Nanobody design against a PepSY domain-containing protein

Target, a PepSY domain-containing protein from a Candidatus Woesearchaeota archaeon: MKNSIKESYEKLLASKEFKHKGFLCGAFLICDIEDINNTEWQIDFYNTESDTITTYLVSKKIEITDNSKILKKEDVKIEKLNINEIKTSFEDIKNKIENILNKYKETAAKITVILQKQKIPMWNIIYITKKFNILNIKINAENGEVIEEKTVPLVSFERGGVKN

Starting nanobody (numbered sequentially, not by an antibody scheme): EVQLVESGGGLVQAGGSLRLSCVASGINLRYSVIAWYRQPPGNERDWVATILGKYTIYADSVKGRFTVSRDNAKNTLYLQMNSLEPEDTATYYCWDYENEIWGQGTLVTVSS

Folding the sequences together gives this model.
């Protein structure tokens, strides 16, 4: 099953629920790994006048799931995500991230998929695994290159875990 | 700049309850993987719980007594601690996995 962010974004823009004076700043989904093909995208829009982010769940119907003011320091910028810069879809990277998971000999339990601009449009994939590890994979959304992959135990002990 | 600030610690009698807060700035908690850790006096840091979106995972020692919740409007993570025991005495920290930063901690003392 495909769940394209571009399709969800276009559906949102065409809907009566969308009355926004800002820009696309992100998209995400979070689910148990078994549900990934049936989980809908949530789309974030930043309103520069009110300094708020509105989150839309794009399913059979469009829902606002959050609308909140940003607590940020003065020097933090919310970057516009240009949908046309996204040349690599989640479906395009899905096999790659599963191969990376297998390389670490891990079995996923939960996944977070985030698309946002951090200097470049970037996929940020966070697995929580059945062995209680976090596997984090960052992928350039323009060209599909893996920028970073790292693993950290969720339960932190001295052996290579989170430093105190 | 990313910053985490814990608060709500204090002295409480065994069997009591306390609610800790972790206020985040510079990150969007909707996307974040955030954990609570605690460090008992003179001991190593122990993992307490992790929140990932709607999902929470708890250490066995706190399961059923502690609850993590998130308020996205306030960009704040909460740790509700019930049925407190003296072994829960520790400095409690929140931790952001992606930026690898700690808060300054808030001390919880549980007296018998």

All structures and effects on binding are computed estimates, and none has been tested experimentally.

1. The first edit was Y31→A in CDR1, where the tyrosine hydrogen-bonded to target D44 and lay against I114 and Q116. The variant showed a predicted affinity loss against the starting design, which remained the reference. Alanine reached only target I114, probably being too small to replace the ring and unable to supply its hydrogen bond.

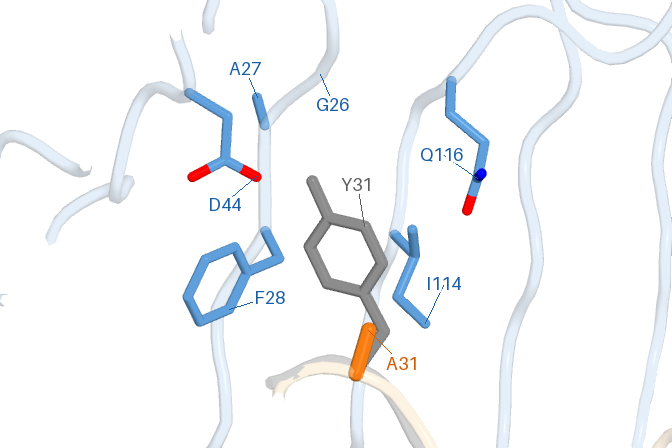
Y31→A beside target D44, I114 and Q116, with the old side chain gray, the new one orange and target residues blue. In every panel, a dashed line is a polar contact in that particular model; the text counts only contacts that most of the models share.

2. This step combined R30→K/I57→G. In CDR1, R30 touched target I53, hydrogen-bonded to T55 and S68, and formed a salt bridge with D66; in CDR2, I57 touched target I128. The pair was predicted to be detrimental to binding and was dropped. Lysine paired with target D44 and D66, met F28 and kept the T55 bond, while glycine made no steady contact. Lost hydrophobic contact was a possible cause, but this step did not separate the edits.

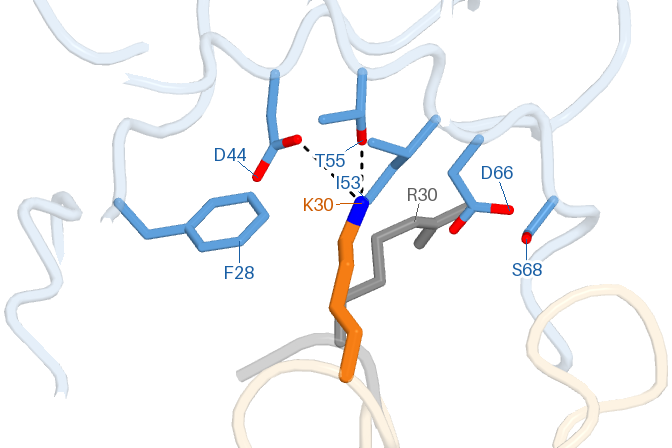
R30→K with target F28, D44, I53, T55, D66 and S68.

3. E98→D shortened a CDR3 side chain that formed a salt bridge with target K138. Carrying it, the modeled complex appeared about as stable as the reference, and the edit was not kept. Aspartate preserved the bridge, suggesting that either length of acid could serve.

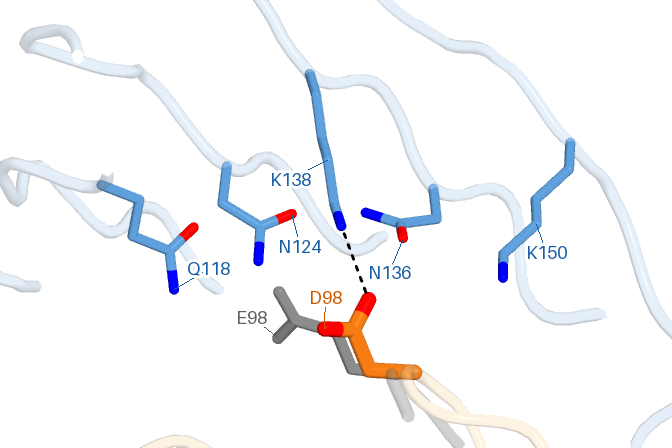
E98→D with target Q118, N136 and K138.

4. R30→K/Y97→L replaced the arginine near target T55 and D66, along with a CDR3 tyrosine resting against target I134, N136, K150 and V152. The model indicated improved binding, and this became the reference. K30 made the same contacts as in step 2. L97 touched target I126, I134, N136 and K150, and its backbone hydrogen-bonded to K150. Leucine may have fitted these strands better, and lysine may have suited the two acids, but neither edit was tried alone.

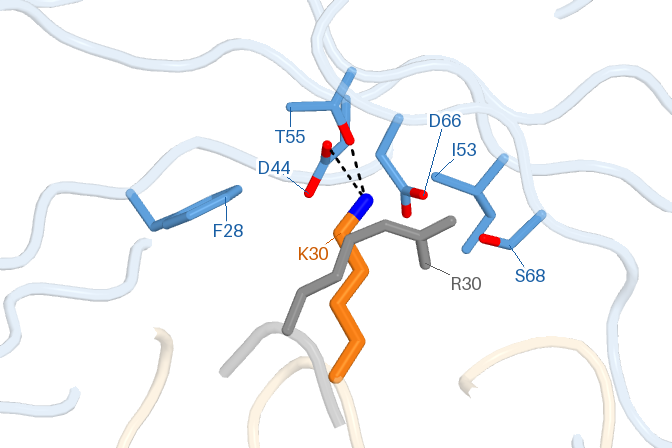
R30→K among target F28, D44, T55 and D66.

5. I57→G removed a side chain that now touched target K110 and I128. Predicted affinity worsened, so isoleucine stayed. Glycine had no lasting contact, and binder Y37, W95 and W102 all lost target F157. The isoleucine probably helped seat the nanobody, and glycine may also have loosened CDR2.

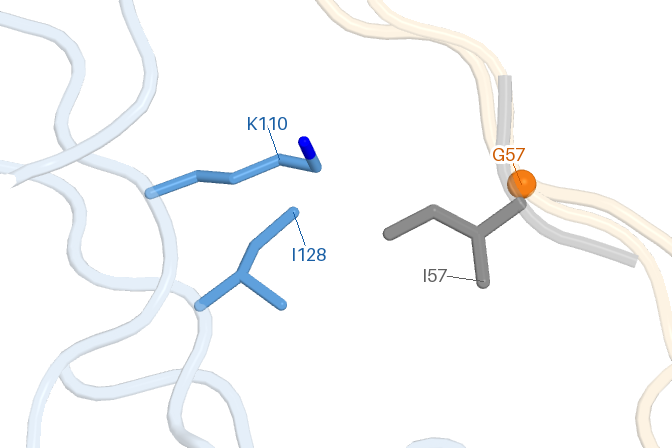
I57→G with target K110 and I128.

6. K30→Y replaced the lysine that engaged target F28, D44, T55 and D66. The predicted consequence was strengthened binding, and the edit entered the reference. Tyrosine gave up both salt bridges, kept a hydrogen bond to target T55 and lay against I53 and I70. Nearby, binder G26 and N28 gained hydrogen bonds to target D75 and V76, respectively. Covering hydrophobic surface and engaging this target loop apparently outweighed the charge pairing.

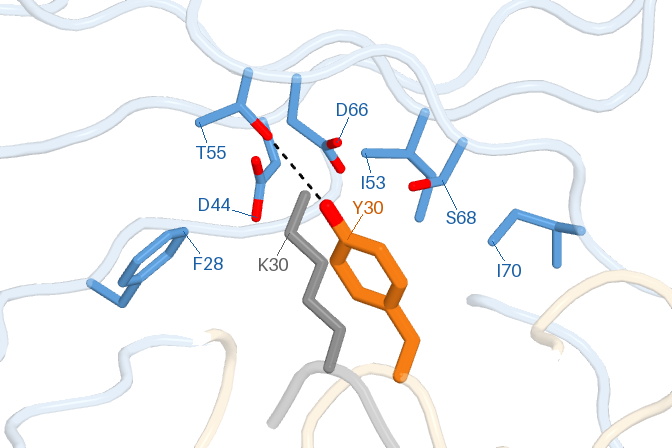
K30→Y with target D44, I53, T55, D66 and I70.

7. K54→Y/W95→S changed a CDR2 lysine that grazed target T65 and D66, and a CDR3 tryptophan lying against target V152 and F157. The variant showed a large predicted affinity loss and was dropped. The model could not place the nanobody reliably, so no new contacts were available to explain the result.

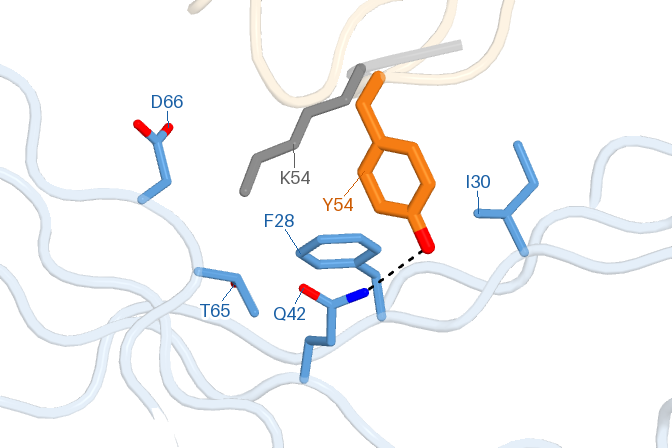
K54→Y with target F28, I30, T65 and D66.

8. Next came N28→M/I57→Y. In CDR1, N28 hydrogen-bonded to the backbone of target V76 and touched V76 and I78, while binder I57 met target I128. The pair was predicted to be strongly detrimental relative to the reference. Methionine touched target I70, V76 and I78 without the hydrogen bond. Y57 met target K110 and I128, and binder Y55 lost its bond to K110. Either edit could have been responsible.

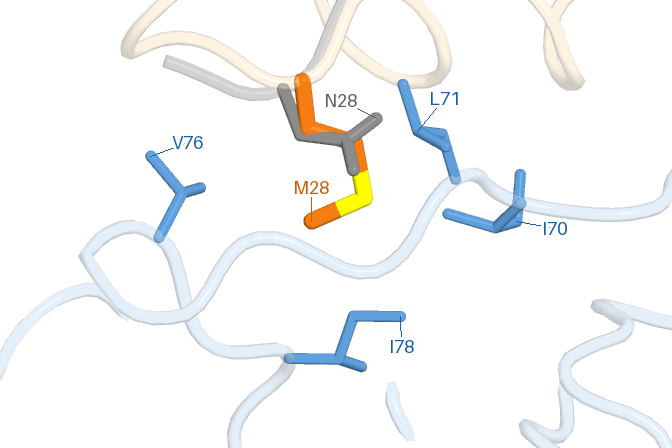
N28→M with target I70, L71, V76 and I78.

9. E100→D shortened a CDR3 glutamate that paired with target K150 but lay near the like-charged E148. With this edit, the modeled complex appeared about as stable as the reference, which was retained. Aspartate made no steady contact, while binder K54 gained bonds to target T55 and D66. Those gains, or reduced repulsion, may have offset the lost salt bridge.

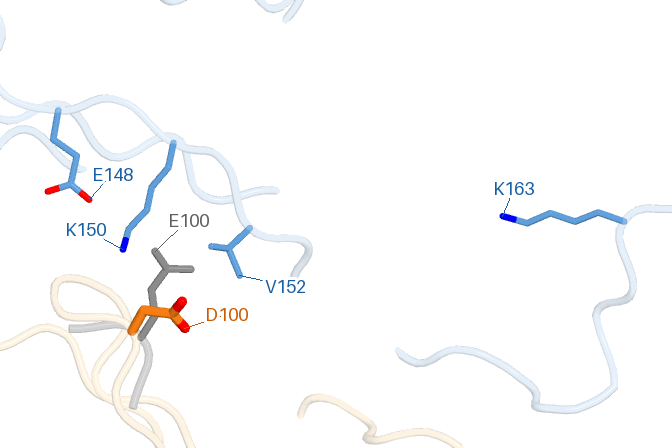
E100→D with target E148 and K150.

10. W95→S, by itself, removed the ring touching target V152 and F157. The model indicated impaired binding, and tryptophan stayed. Serine found no stable partner, and binder L97 lost its contact with target N136 and its backbone bond to K150. The large ring probably both covered hydrophobic surface and supported CDR3. The milder loss than in step 7 suggested that K54→Y had added harm there.

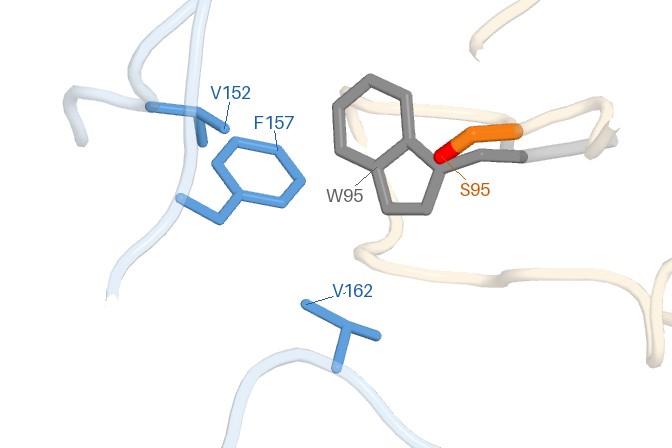
W95→S with target V152, F157 and V162.

11. Y31→N put a small amide in place of the ring that contacted target D44, I114 and Q116. Predicted affinity worsened greatly. Asparagine still hydrogen-bonded to target D44 but lost the other two contacts, and binder G26 and N28 lost their bonds to the target loop. The D44 bond thus seemed insufficient without the ring's bulk.

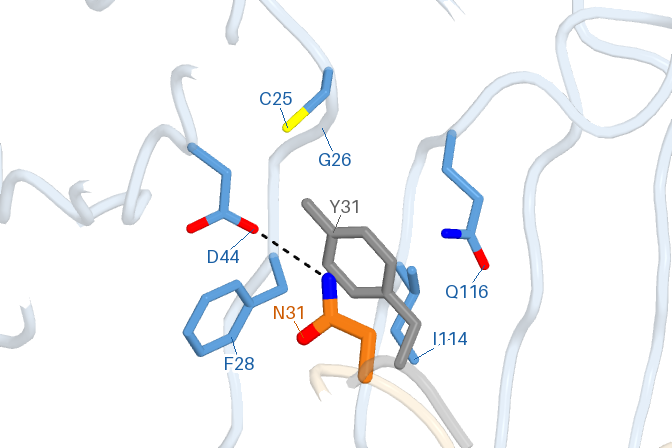
Y31→N with target D44, I114 and Q116.

12. G53→L added a side chain in CDR2, where glycine had only brushed target I30. The computed consequence was strengthened binding, and the variant became the reference. Leucine settled against target F28 and I114, probably filling vacant space over hydrophobic strand residues. Binder L52 traded target I128 for T112, and binder Y55 lost its hydrogen bond to target K110.

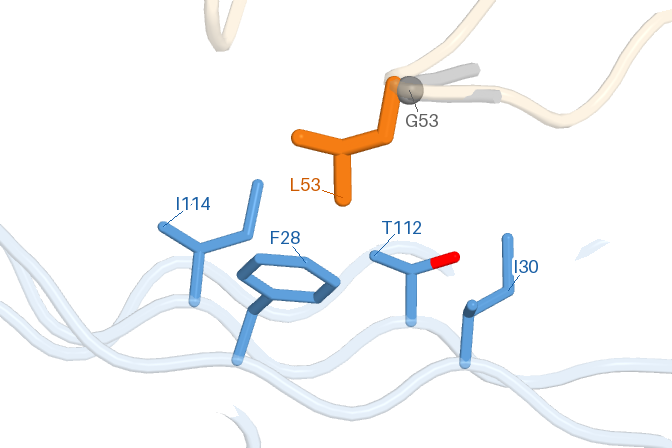
G53→L with target F28, I30, T112 and I114.

13. N28→I/E100→D altered the asparagine bonded to the target V76 backbone and the glutamate paired with target K150. The variant showed a predicted affinity loss. Isoleucine touched target I70, V76 and I78, but the hydrogen bonds from binder positions 26 and 28 disappeared, and D100 had no steady partner. Since E100→D alone had been neutral on the previous reference, N28→I was the likelier cause.

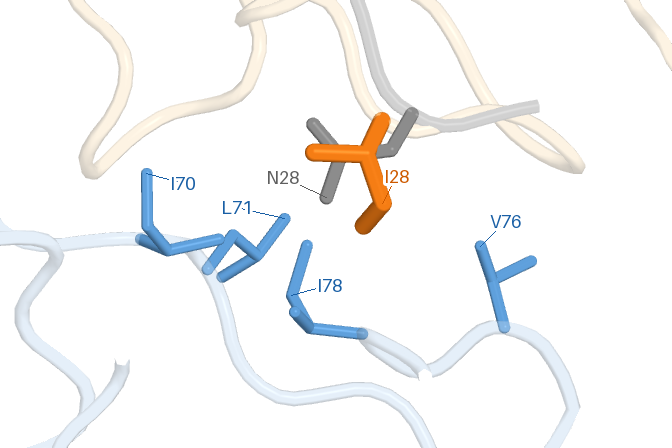
N28→I with target I70, V76 and I78.

14. T50→F enlarged a CDR2 residue in marginal contact with target L154. It was predicted to be neutral for binding and was not adopted. Phenylalanine reached target I128, I134 and L154, and binder Y37 gained a bond to the L154 backbone. The contacts did not explain the lack of benefit.

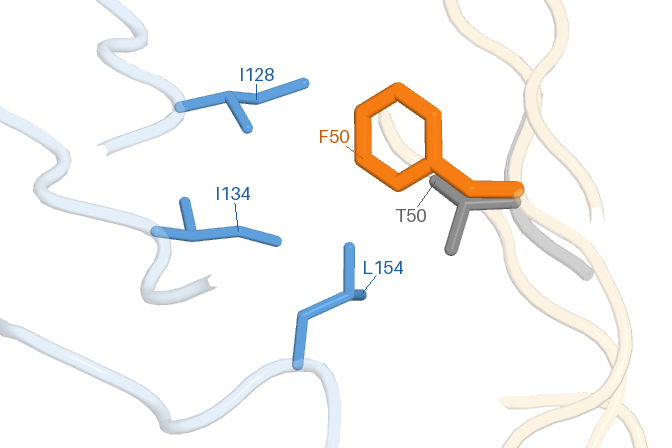
T50→F with target I128, I134 and L154.

15. Y55→F removed the hydroxyl from a CDR2 ring lying against target I30, K110 and I128. Carrying it, the modeled complex appeared about as stable as the reference, so tyrosine stayed. Phenylalanine kept the same contacts, suggesting that the hydroxyl added little.

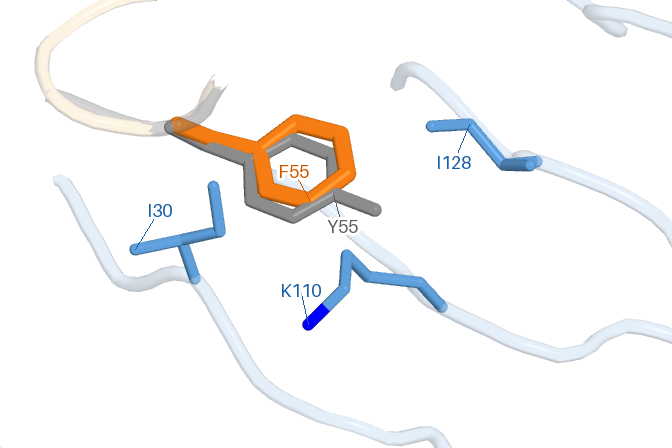
Y55→F with target I30, K110 and I128.

16. Y31→S replaced the tyrosine bonded to target D44 and resting on I114 and Q116. The model indicated severely impaired binding. Serine only skimmed target Q116, and binder N28 and V33 lost contacts, although binder Y30 picked up a bond to target D44. As with alanine and asparagine, a small side chain apparently could not fill the site.

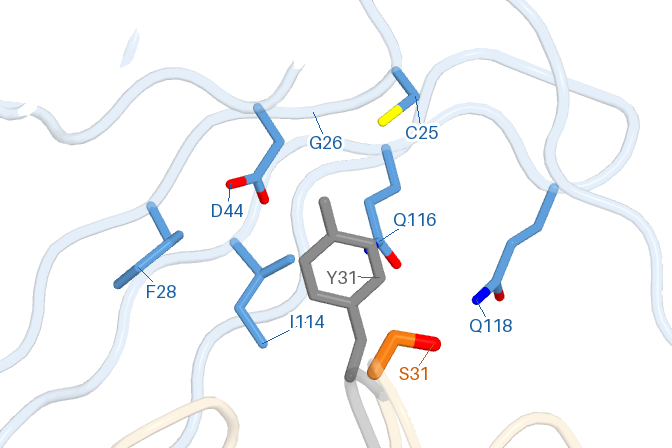
Y31→S with target F28, D44, I114 and Q116.

17. N28→L/L52→F changed the asparagine at target V76 and I78, and a CDR2 leucine touching target T112 and I126. Predicted affinity worsened, and the reference stood. L28 stayed against the same residues but lost the hydrogen bond, while F52 added target I128. The missing bond fitted the other position 28 variants, though crowding by phenylalanine could not be excluded.

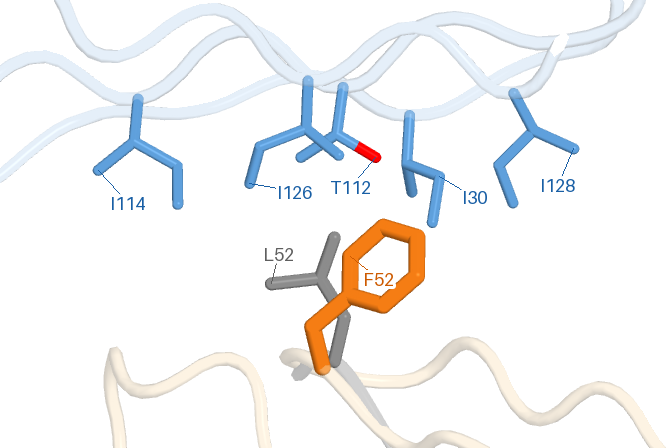
L52→F with target T112, I126 and I128.

The best design was the reference from step 12, carrying R30→Y/G53→L/Y97→L. It was predicted to bind far better than the start, with a confidently modeled interface.

Final nanobody: EVQLVESGGGLVQAGGSLRLSCVASGINLYYSVIAWYRQPPGNERDWVATILLKYTIYADSVKGRFTVSRDNAKNTLYLQMNSLEPEDTATYYCWDLENEIWGQGTLVTVSS

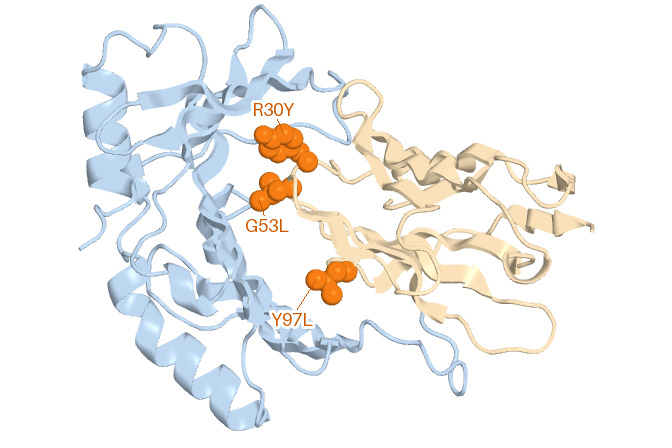
The whole final complex, with the target pale blue, the binder pale orange and side chains differing from the start as orange spheres.

Overall, the predictions favored hydrophobic cover of the target's strands, supported by specific hydrogen bonds. In CDR1, they favored tyrosine at 31, spanning target D44, I114 and Q116, and tyrosine over lysine at 30, against target I53, T55 and I70. Asparagine at 28 probably mattered for its bond to the target V76 backbone. In CDR2, they favored leucine at 53 against target F28 and I114, and accepted tyrosine or phenylalanine at 55. Isoleucine did better than glycine at 57, though it was not among the final contacts. In CDR3, they favored tryptophan at 95 against target V152 and F157, and accepted either acid at 98 opposite target K138. Leucine at 97 was supported only as part of a pair.

The predictions argued against small residues at binder positions 31, 57 and 95 and, less certainly because the edits were paired, against hydrophobic replacements at 28 or tyrosine at 54. Added contact alone, as at position 50, did not ensure a predicted gain.